The target is the NitT/TauT family transport system ATP-binding protein from Eubacterium.

Target sequence: MDIELKDINVAYDGHQVLNHFSAIFPQGTVTGICGPSGVGKTTVLRLLAHLITPDSGEISGLPGENRIAYVFQENRLLPWYDIRQNIAFVLESSEEHSRIEGILKMVGLSEVGDKRPDTLSGGMKKRVALARAFCKSADLLLLDEPFTGLDQALKRQIMADFLKLWQKDRRTTVLVSHDAAELECLCTNRIDLSVIGSDKVDSIKESET

Starting binder: MSEDFFLLGKVKRPDGRTLYAFVDARNVVLAYRSGDRLIVEAEHRGEVVEAALPLPEDADEEEVKRAAKEFVESLRR

Here is the predicted structure of the unmutated complex.
Amino acid sequence: MDIELKDINVAYDGHQVLNHFSAIFPQGTVTGICGPSGVGKTTVLRLLAHLITPDSGEISGLPGENRIAYVFQENRLLPWYDIRQNIAFVLESSEEHSRIEGILKMVGLSEVGDKRPDTLSGGMKKRVALARAFCKSADLLLLDEPFTGLDQALKRQIMADFLKLWQKDRRTTVLVSHDAAELECLCTNRIDLSVIGSDKVDSIKESET
Amino acid sequence: MSEDFFLLGKVKRPDGRTLYAFVDARNVVLAYRSGDRLIVEAEHRGEVVEAALPLPEDADEEEVKRAAKEFVESLRR
């Protein structure tokens, strides 16, 4: 089922972030959201993740929170647990644990299951976060600036890992990125927030997070 | 700007207990029931902090999430 945002309005403290915003996220595609910092990209992800509700407008086709996998800009690995255990948190049963090593192998990490997050490089942590998200039984994948901060060679490798994983299950995916090359490489379509609904609105202030 | 609090996932142990992992902008949070208490462990600014919170024995997942979120928000005060 396609996800549709219809006439969505969101304001924070009187500042309009999304103004009569409409978009469709086609099933089984990778839709890129782009635009400058502070233009509303994170707000769209928040709506899709059930973290906020719009002030007005409608959302249809959105899976429940438990059917959503989310890859954060920061990797958000559980420091108390090894990598295998980190992935196990997104699985529905212990019988699915046999899938963990296969998924890690797909991202080039066959021997890290017993390691702790603090022993991994940043690139290795990102690959674990991707593997974890794809292990989850989910209808929607959300990626928030997933490749930011990586050098170009590492970025290309991790983007290839993403495509390998995605092509296997064709999960509906929304990717937020400021990098046109990432969008061109990964997305089947894109939504540029800098040109939608903002031509005559006051500038949107960036969050200090 | 308010902090988001997302259920990353959960693990059901063989003894029937459930461990929950939550994420917000600053924290990774582990929560699990121990009797009539909810144990909450948060990684906050490089340190692990822990609390044991009252929780009814029949509390559901939303009650667990609410209690864990309130604890984590108290760390910011």

Every structure and binding effect described here is a computer prediction, not a measurement.

The first round is D4Y+G9L. Binder D4, in a loop, forms a salt bridge with target R46 and rests against L51, while G9 in strand 1 only grazes target F89. The mutant is a poorer predicted binder, so the starting design remains the template. It cannot be placed reliably on the target. Tyrosine gives up the negative charge and leucine may crowd a tight spot, but either could be responsible.

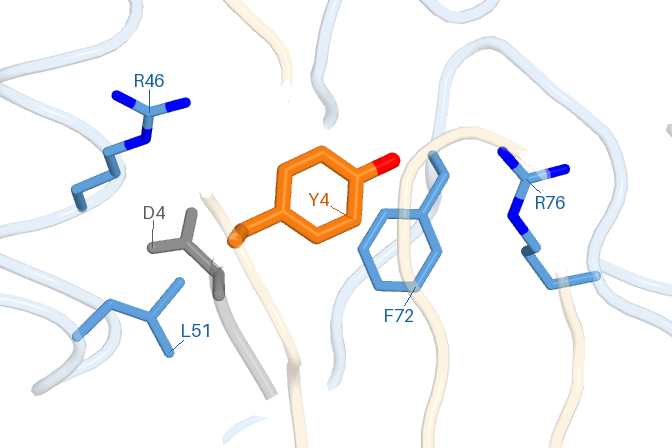
D4Y near target R46, L51, F72 and R76, with the old side chain in gray, the new one in orange and target residues in blue. In every panel, a dashed line is a polar contact in that particular model; only those that persist from model to model count as bonds in the text.

Next comes G9K+K10R, both in strand 1. G9 lies beside target F89, and binder K10 makes a backbone-to-backbone hydrogen bond with that residue. The calculation strongly disfavors the pair, which is dropped. No dependable binding mode emerges. Lysine to arginine is conservative, so I suspect position 9 has little room for a large side chain, although G9 is never changed alone.

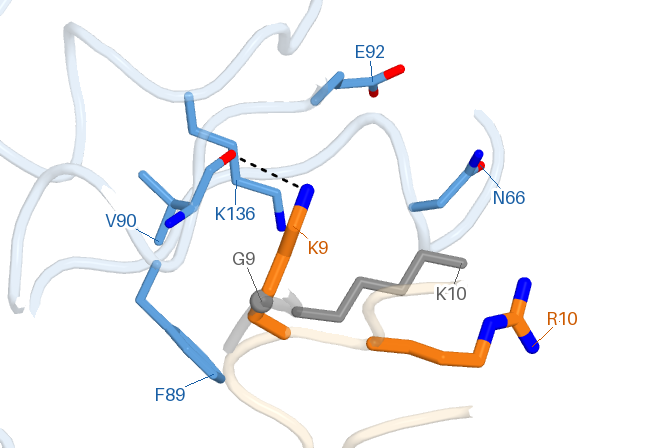
G9K+K10R with target N66, F89, V90, E92 and K136.

Round three is the single mutation R26E, at a loop position that just brushes target R76. It is expected to enhance affinity and becomes the template. E26 has equally little contact with R76, and binder D4 slips off target L51, so packing does not explain the gain. Electrostatics probably does: replacing a positive charge near an arginine with a negative one can help without a salt bridge.

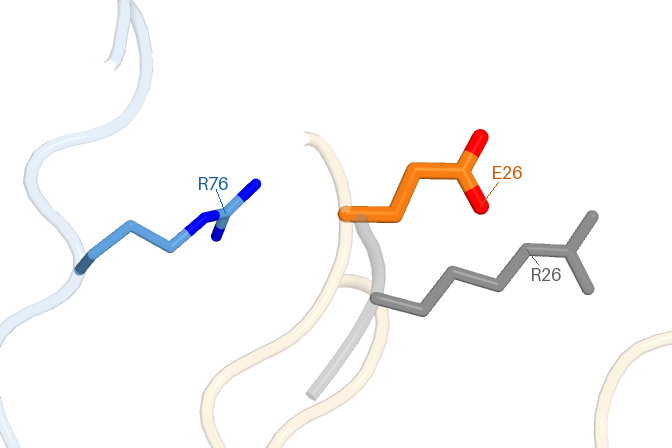
R26E beside target R76.

In F6V+N27E, the strand 1 phenylalanine starts out against target A49, L51, I68, Y70 and F72, and N27 in strand 3 is at the edge of target R76. The result is inferior by the score and is not kept. V6 reaches only L51, and E27 stays marginal. A short, branched valine is plausibly too small for this hydrophobic patch.

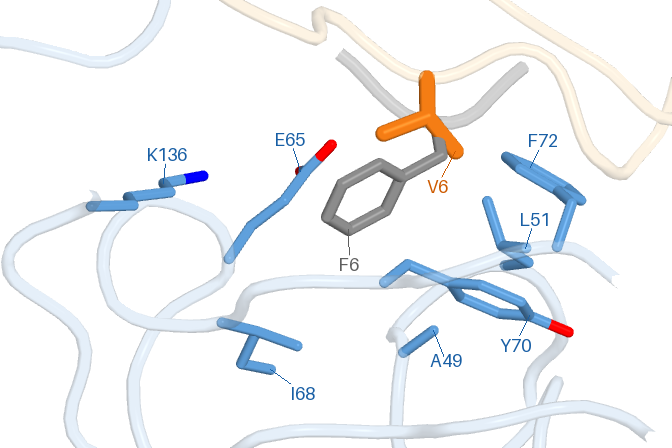
F6V among target A49, L51, I68, Y70 and F72.

Round five tries F6G+V28Y+E41M. Besides F6 on its patch, this involves V28 in strand 3, which contacts target R76, L78 and W80, and E41 in strand 4, which lies against target W80 and hydrogen bonds to it. The variant is expected to be a much weaker binder, and the template stands. Its placement is too uncertain to read contacts from. Removing the side chain at 6, adding bulk at 28 and losing the polar group at 41 could all contribute.

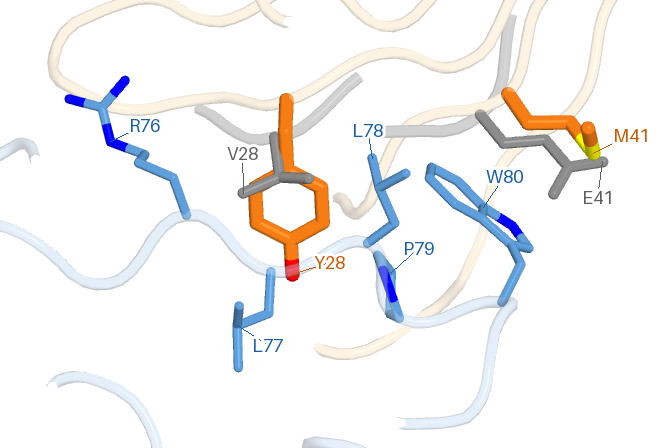
V28Y+E41M along target R76, L77, L78, P79 and W80.

A25S+L30A follows. Binder A25, in a loop, hydrogen bonds through its backbone to target R76, and L30 in strand 3 sits among the target aromatics W80, Y81 and F89. The calculation favors this pair, and both mutations are carried forward. S25 keeps the backbone bond, while A30 touches only W80. The contacts offer no clear reason for the gain. Perhaps a smaller residue lets the sheet settle more comfortably against the rings, but the serine may matter too.

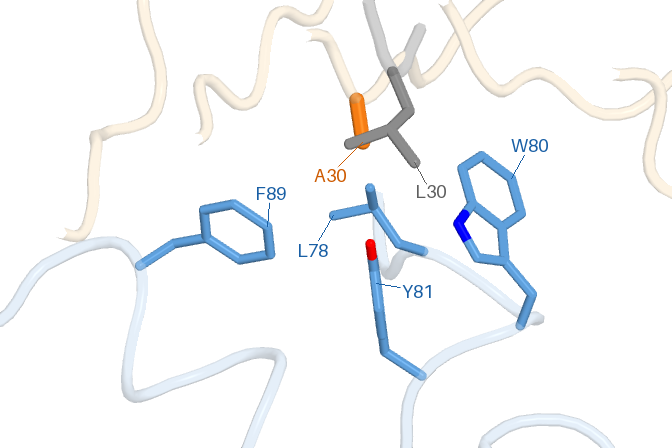
L30A facing target L78, W80, Y81 and F89.

Round seven is D24K+N27K+E43K. The backbone of D24 in strand 2 bonds to target R76, binder N27 skims the same arginine, and E43 in strand 4 leans on target P79. This is a far poorer predicted binder and is discarded. K24 and K27 have no lasting target contact, and K43 only grazes P79 and W80. Binder F6 also loses part of its patch, although D4 regains its salt bridge to target R46. Added positive charge near R76 is a likely problem, consistent with R26E.

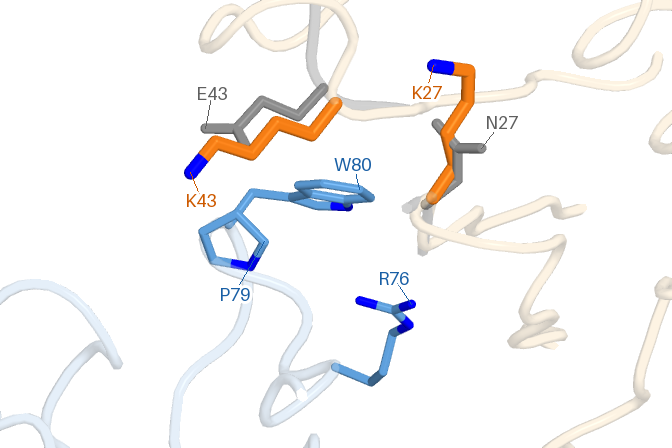
N27K+E43K with target R76, P79 and W80.

Then comes L7V+E62R. L7 in strand 1 makes a backbone hydrogen bond to target E65, and E62 on the binder's helix puts a like charge near that glutamate. Predicted binding is essentially unchanged, so the template stays. V7 retains the bond and adds some packing on E65, whereas R62 finds no steady partner. Relieving the apparent repulsion brings no visible benefit in this pairing.

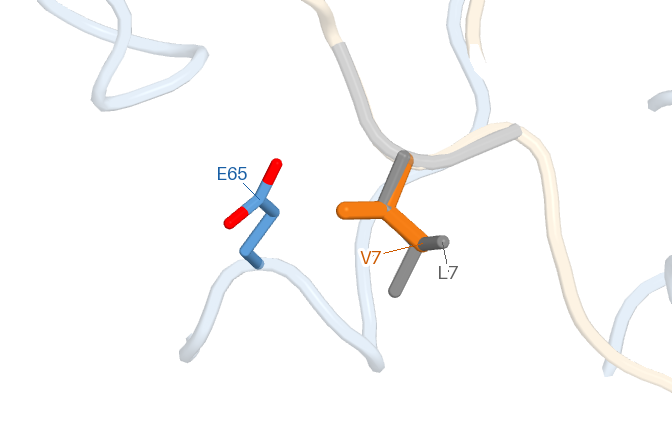
L7V next to target E65.

Round nine, F6R+A42L, changes the ring that covers target A49, L51, E65, I68, Y70 and F72, along with a strand 4 alanine on the fringe of target W80. It is expected to reduce affinity and is set aside. R6 keeps only L51 and Y70, and L42 remains peripheral. Binder L7, L8 and A21 lose their contacts with target E65, R132 and L78 respectively, though the D4 salt bridge returns. A charged group on a mostly nonpolar patch may unsettle the neighboring sheet.

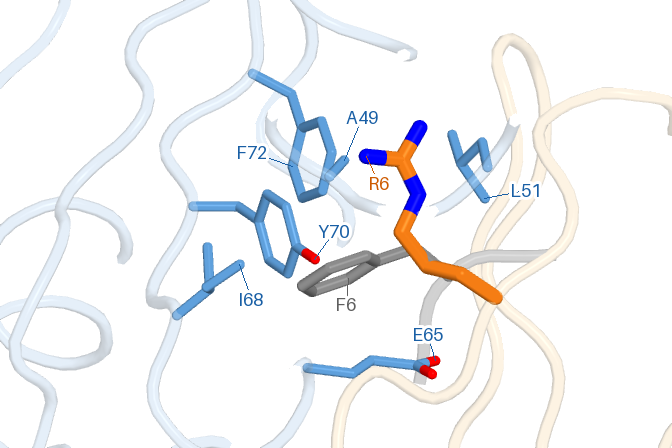
F6R with target A49, L51, E65, I68, Y70 and F72.

The next combination is L8P+E41Q+A42F. L8 in strand 1 lies against target R132. Binder E41 now hydrogen bonds to target W80 and Y81, and A42 hardly reaches that tryptophan. The mutant is far inferior by the score and goes no further. There is no trustworthy model of the complex. Proline lacks a backbone NH and restricts the chain's geometry, so it may distort the strand here, but the other mutations cannot be excluded.

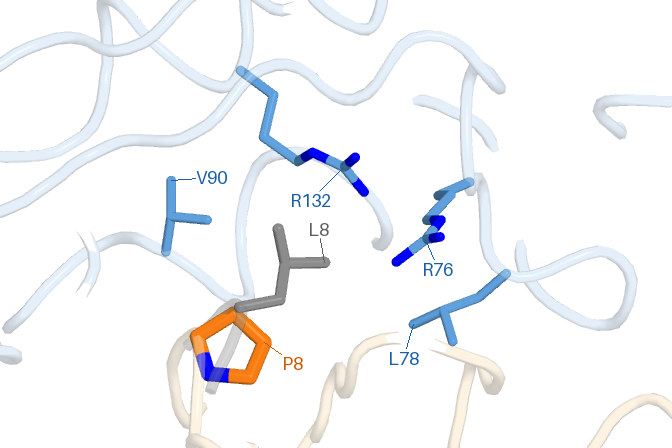
L8P near target R76, L78, V90 and R132.

Round eleven is V11F+A30L+E43R. V11 in strand 1 contacts target F89, A30 contacts target W80, and E43 contacts target P79. The calculation heavily disfavors the set, leaving the template as it is. F11 and R43 keep the same partners, and L30 recovers target Y81 and F89. Elsewhere, binder D4 gains target R46 and L51, while F6 loses target E65 and V48 loses target W80. These shifts hardly account for so large a drop. Crowding around F89 is one possibility, which would agree with round six.

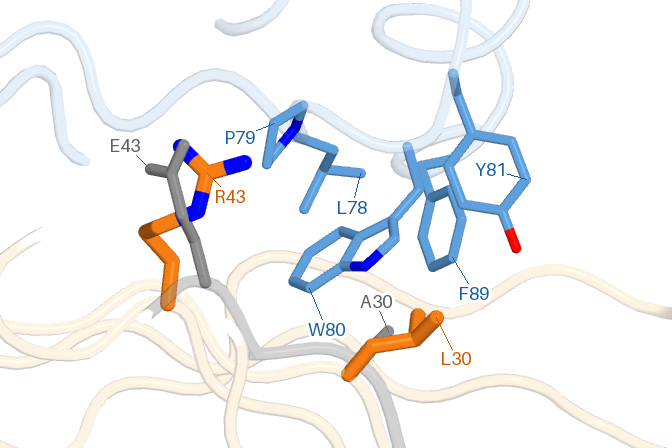
A30L+E43R against target L78, P79, W80, Y81 and F89.

With S2E+F5N+A42L, two mutations fall in the N-terminal loop, where S2 has no stable contact and F5 lightly touches target L51 and E65. Binder A42 is still at the rim of target W80. This variant is expected to be a weaker binder and is not adopted. E2 now brushes target L51 and I52, while N5 and L42 stay marginal, so the contacts leave the loss unexplained.

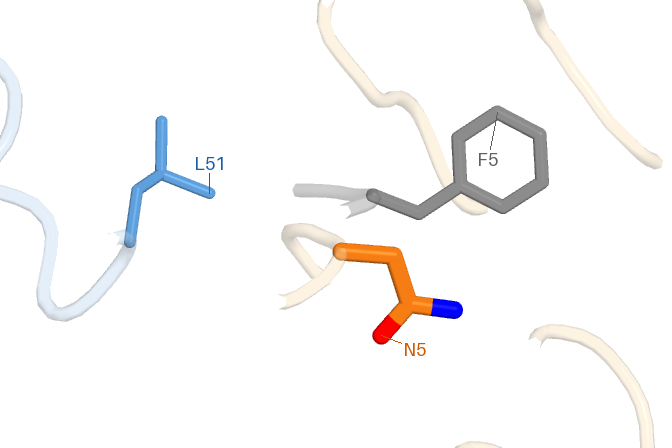
F5N beside target L51.

Round thirteen is F6L+E41K+V48K. F6 fills its hydrophobic patch, E41 hydrogen bonds to target W80 and Y81, and V48 in strand 5 rests on that same tryptophan. The combination is superior by the score and becomes the template. L6 touches just target E65 and Y70. K41 stays against W80 without the hydrogen bonds, and K48 moves to target P79. Binder D4 and E43 pick up target L51 and W80, respectively. Leucine may preserve enough nonpolar reach, and lysine's long chain and positive charge can suit a tryptophan ring, but no single mutation can be credited.

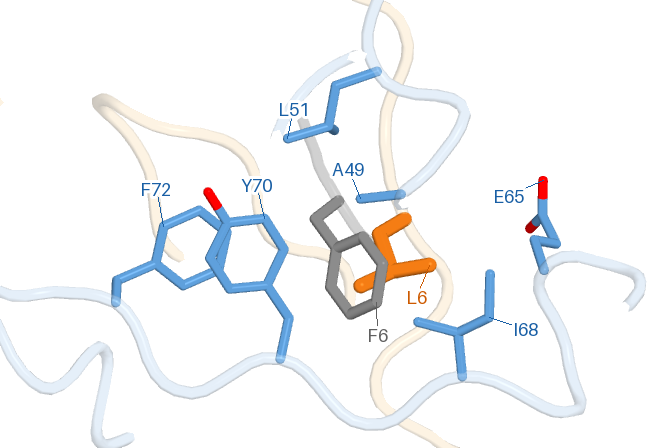
F6L among target A49, L51, E65, I68, Y70 and F72.

On that background comes A21I+K41V. A21 in strand 2 sits against target L78 and F89, and K41 lies along target W80. The pair gives a poorer predicted binder and is dropped. Both new residues keep those partners, and binder K48 gains W80. However, binder K10 loses its backbone bond to F89, L19 and A30 lose target Y81 and W80 respectively, and binder E61 approaches the like charge of target E65. My guess is that isoleucine props the sheet away from the surface.

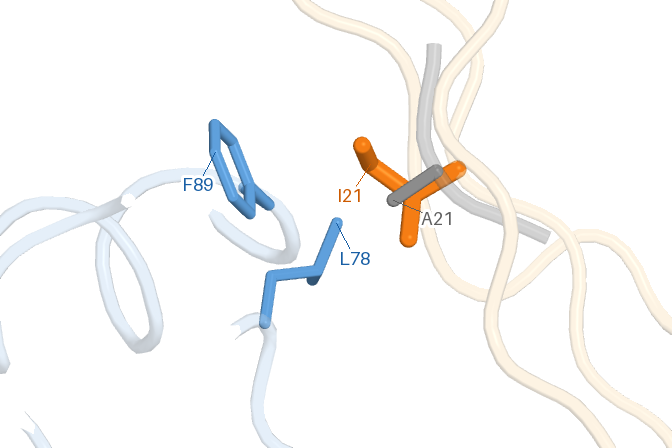
A21I facing target L78 and F89.

Round fifteen tests L8Q+L19I. L8 contacts target V90 and R132, and L19 in strand 2 contacts target Y81 and F89. The calculation finds little difference, and the template is retained. Q8 lies against R132, hydrogen bonds to it and makes a backbone bond to target K136, while I19 keeps both aromatic neighbors. The polar interactions may offset the lost contact with V90.

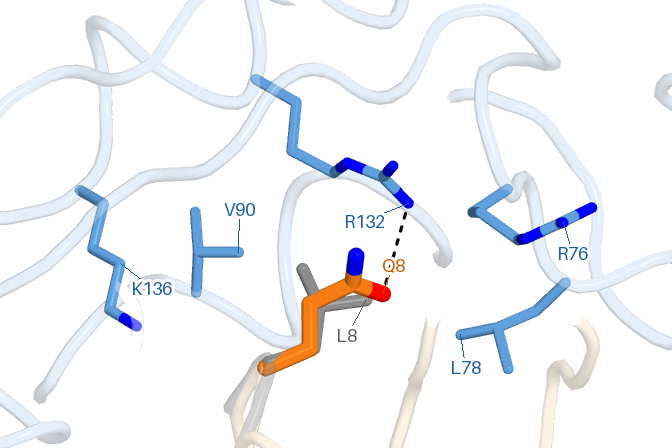
L8Q with target R76, L78, V90, R132 and K136.

In L7P+V28S, the backbone of L7 starts out bonded to target E65 and K136, and V28 sits against target R76 and L78. The pair is expected to enhance affinity and is kept. P7 retains the K136 bond and, having no NH to donate, simply rests on E65. S28 hydrogen bonds to the backbone of target L77. Binder L6 also gains target I68, and L8 gains target L78. The serine's new bond and a stiffer backbone at 7 are both plausible contributors.

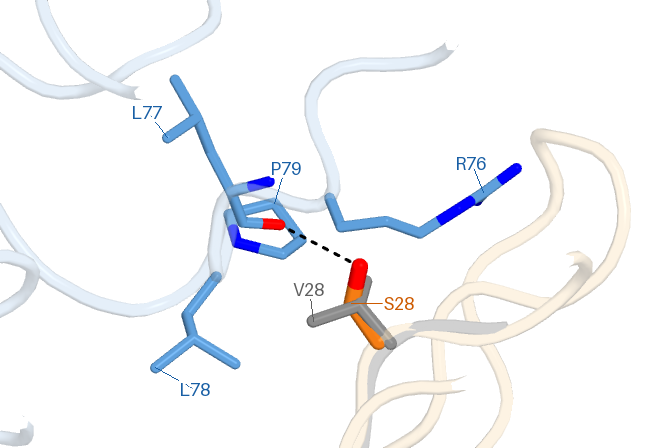
V28S alongside target R76, L77, L78 and P79.

That last template is the best design overall and a far better predicted binder than the start, with a confidently modelled interface. It carries F6L+L7P+A25S+R26E+V28S+L30A+E41K+V48K.

Final binder: MSEDFLPLGKVKRPDGRTLYAFVDSENSVAAYRSGDRLIVKAEHRGEKVEAALPLPEDADEEEVKRAAKEFVESLRR

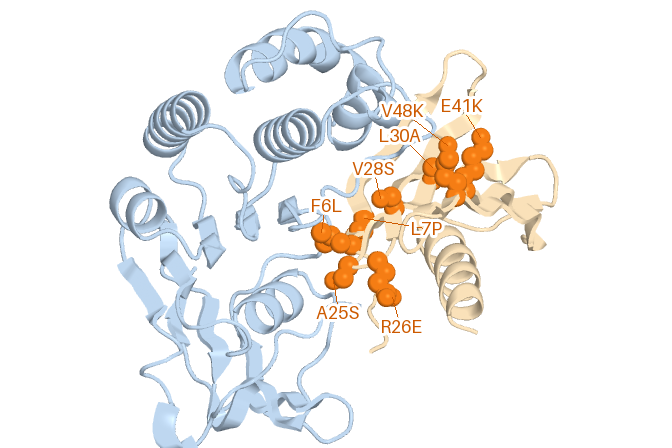
The whole final complex, with the target in pale blue, the binder in pale orange and side chains that differ from the start as orange spheres.

For this target, the predictions favor a sheet with modestly sized side chains on its binding face. Binder position 6 does best with a substantial hydrophobic residue, leucine or phenylalanine, against target I68 and Y70. Position 8 accepts leucine or glutamine beside target R132. Binder V11, L19 and A21 surround target F89, with the K10 backbone bonded to it, and binder V23 covers target F72 and R76. Small residues are favored at 9, 21, 28 and 30, including a serine at 28 that can reach the backbone of target L77. Around the edge, the favored binder has glutamate at 26 near target R76, and K41, E43 and K48 along target P79 and W80.

The predictions argue against positive charge near target R76, short or charged residues at binder position 6, and extra bulk facing target L78 and F89. Proline is accommodated at 7 but appears in a strongly disfavored variant at 8. Only R26E is tested alone, so the other preferences are inferences from combined mutations and modelled contacts.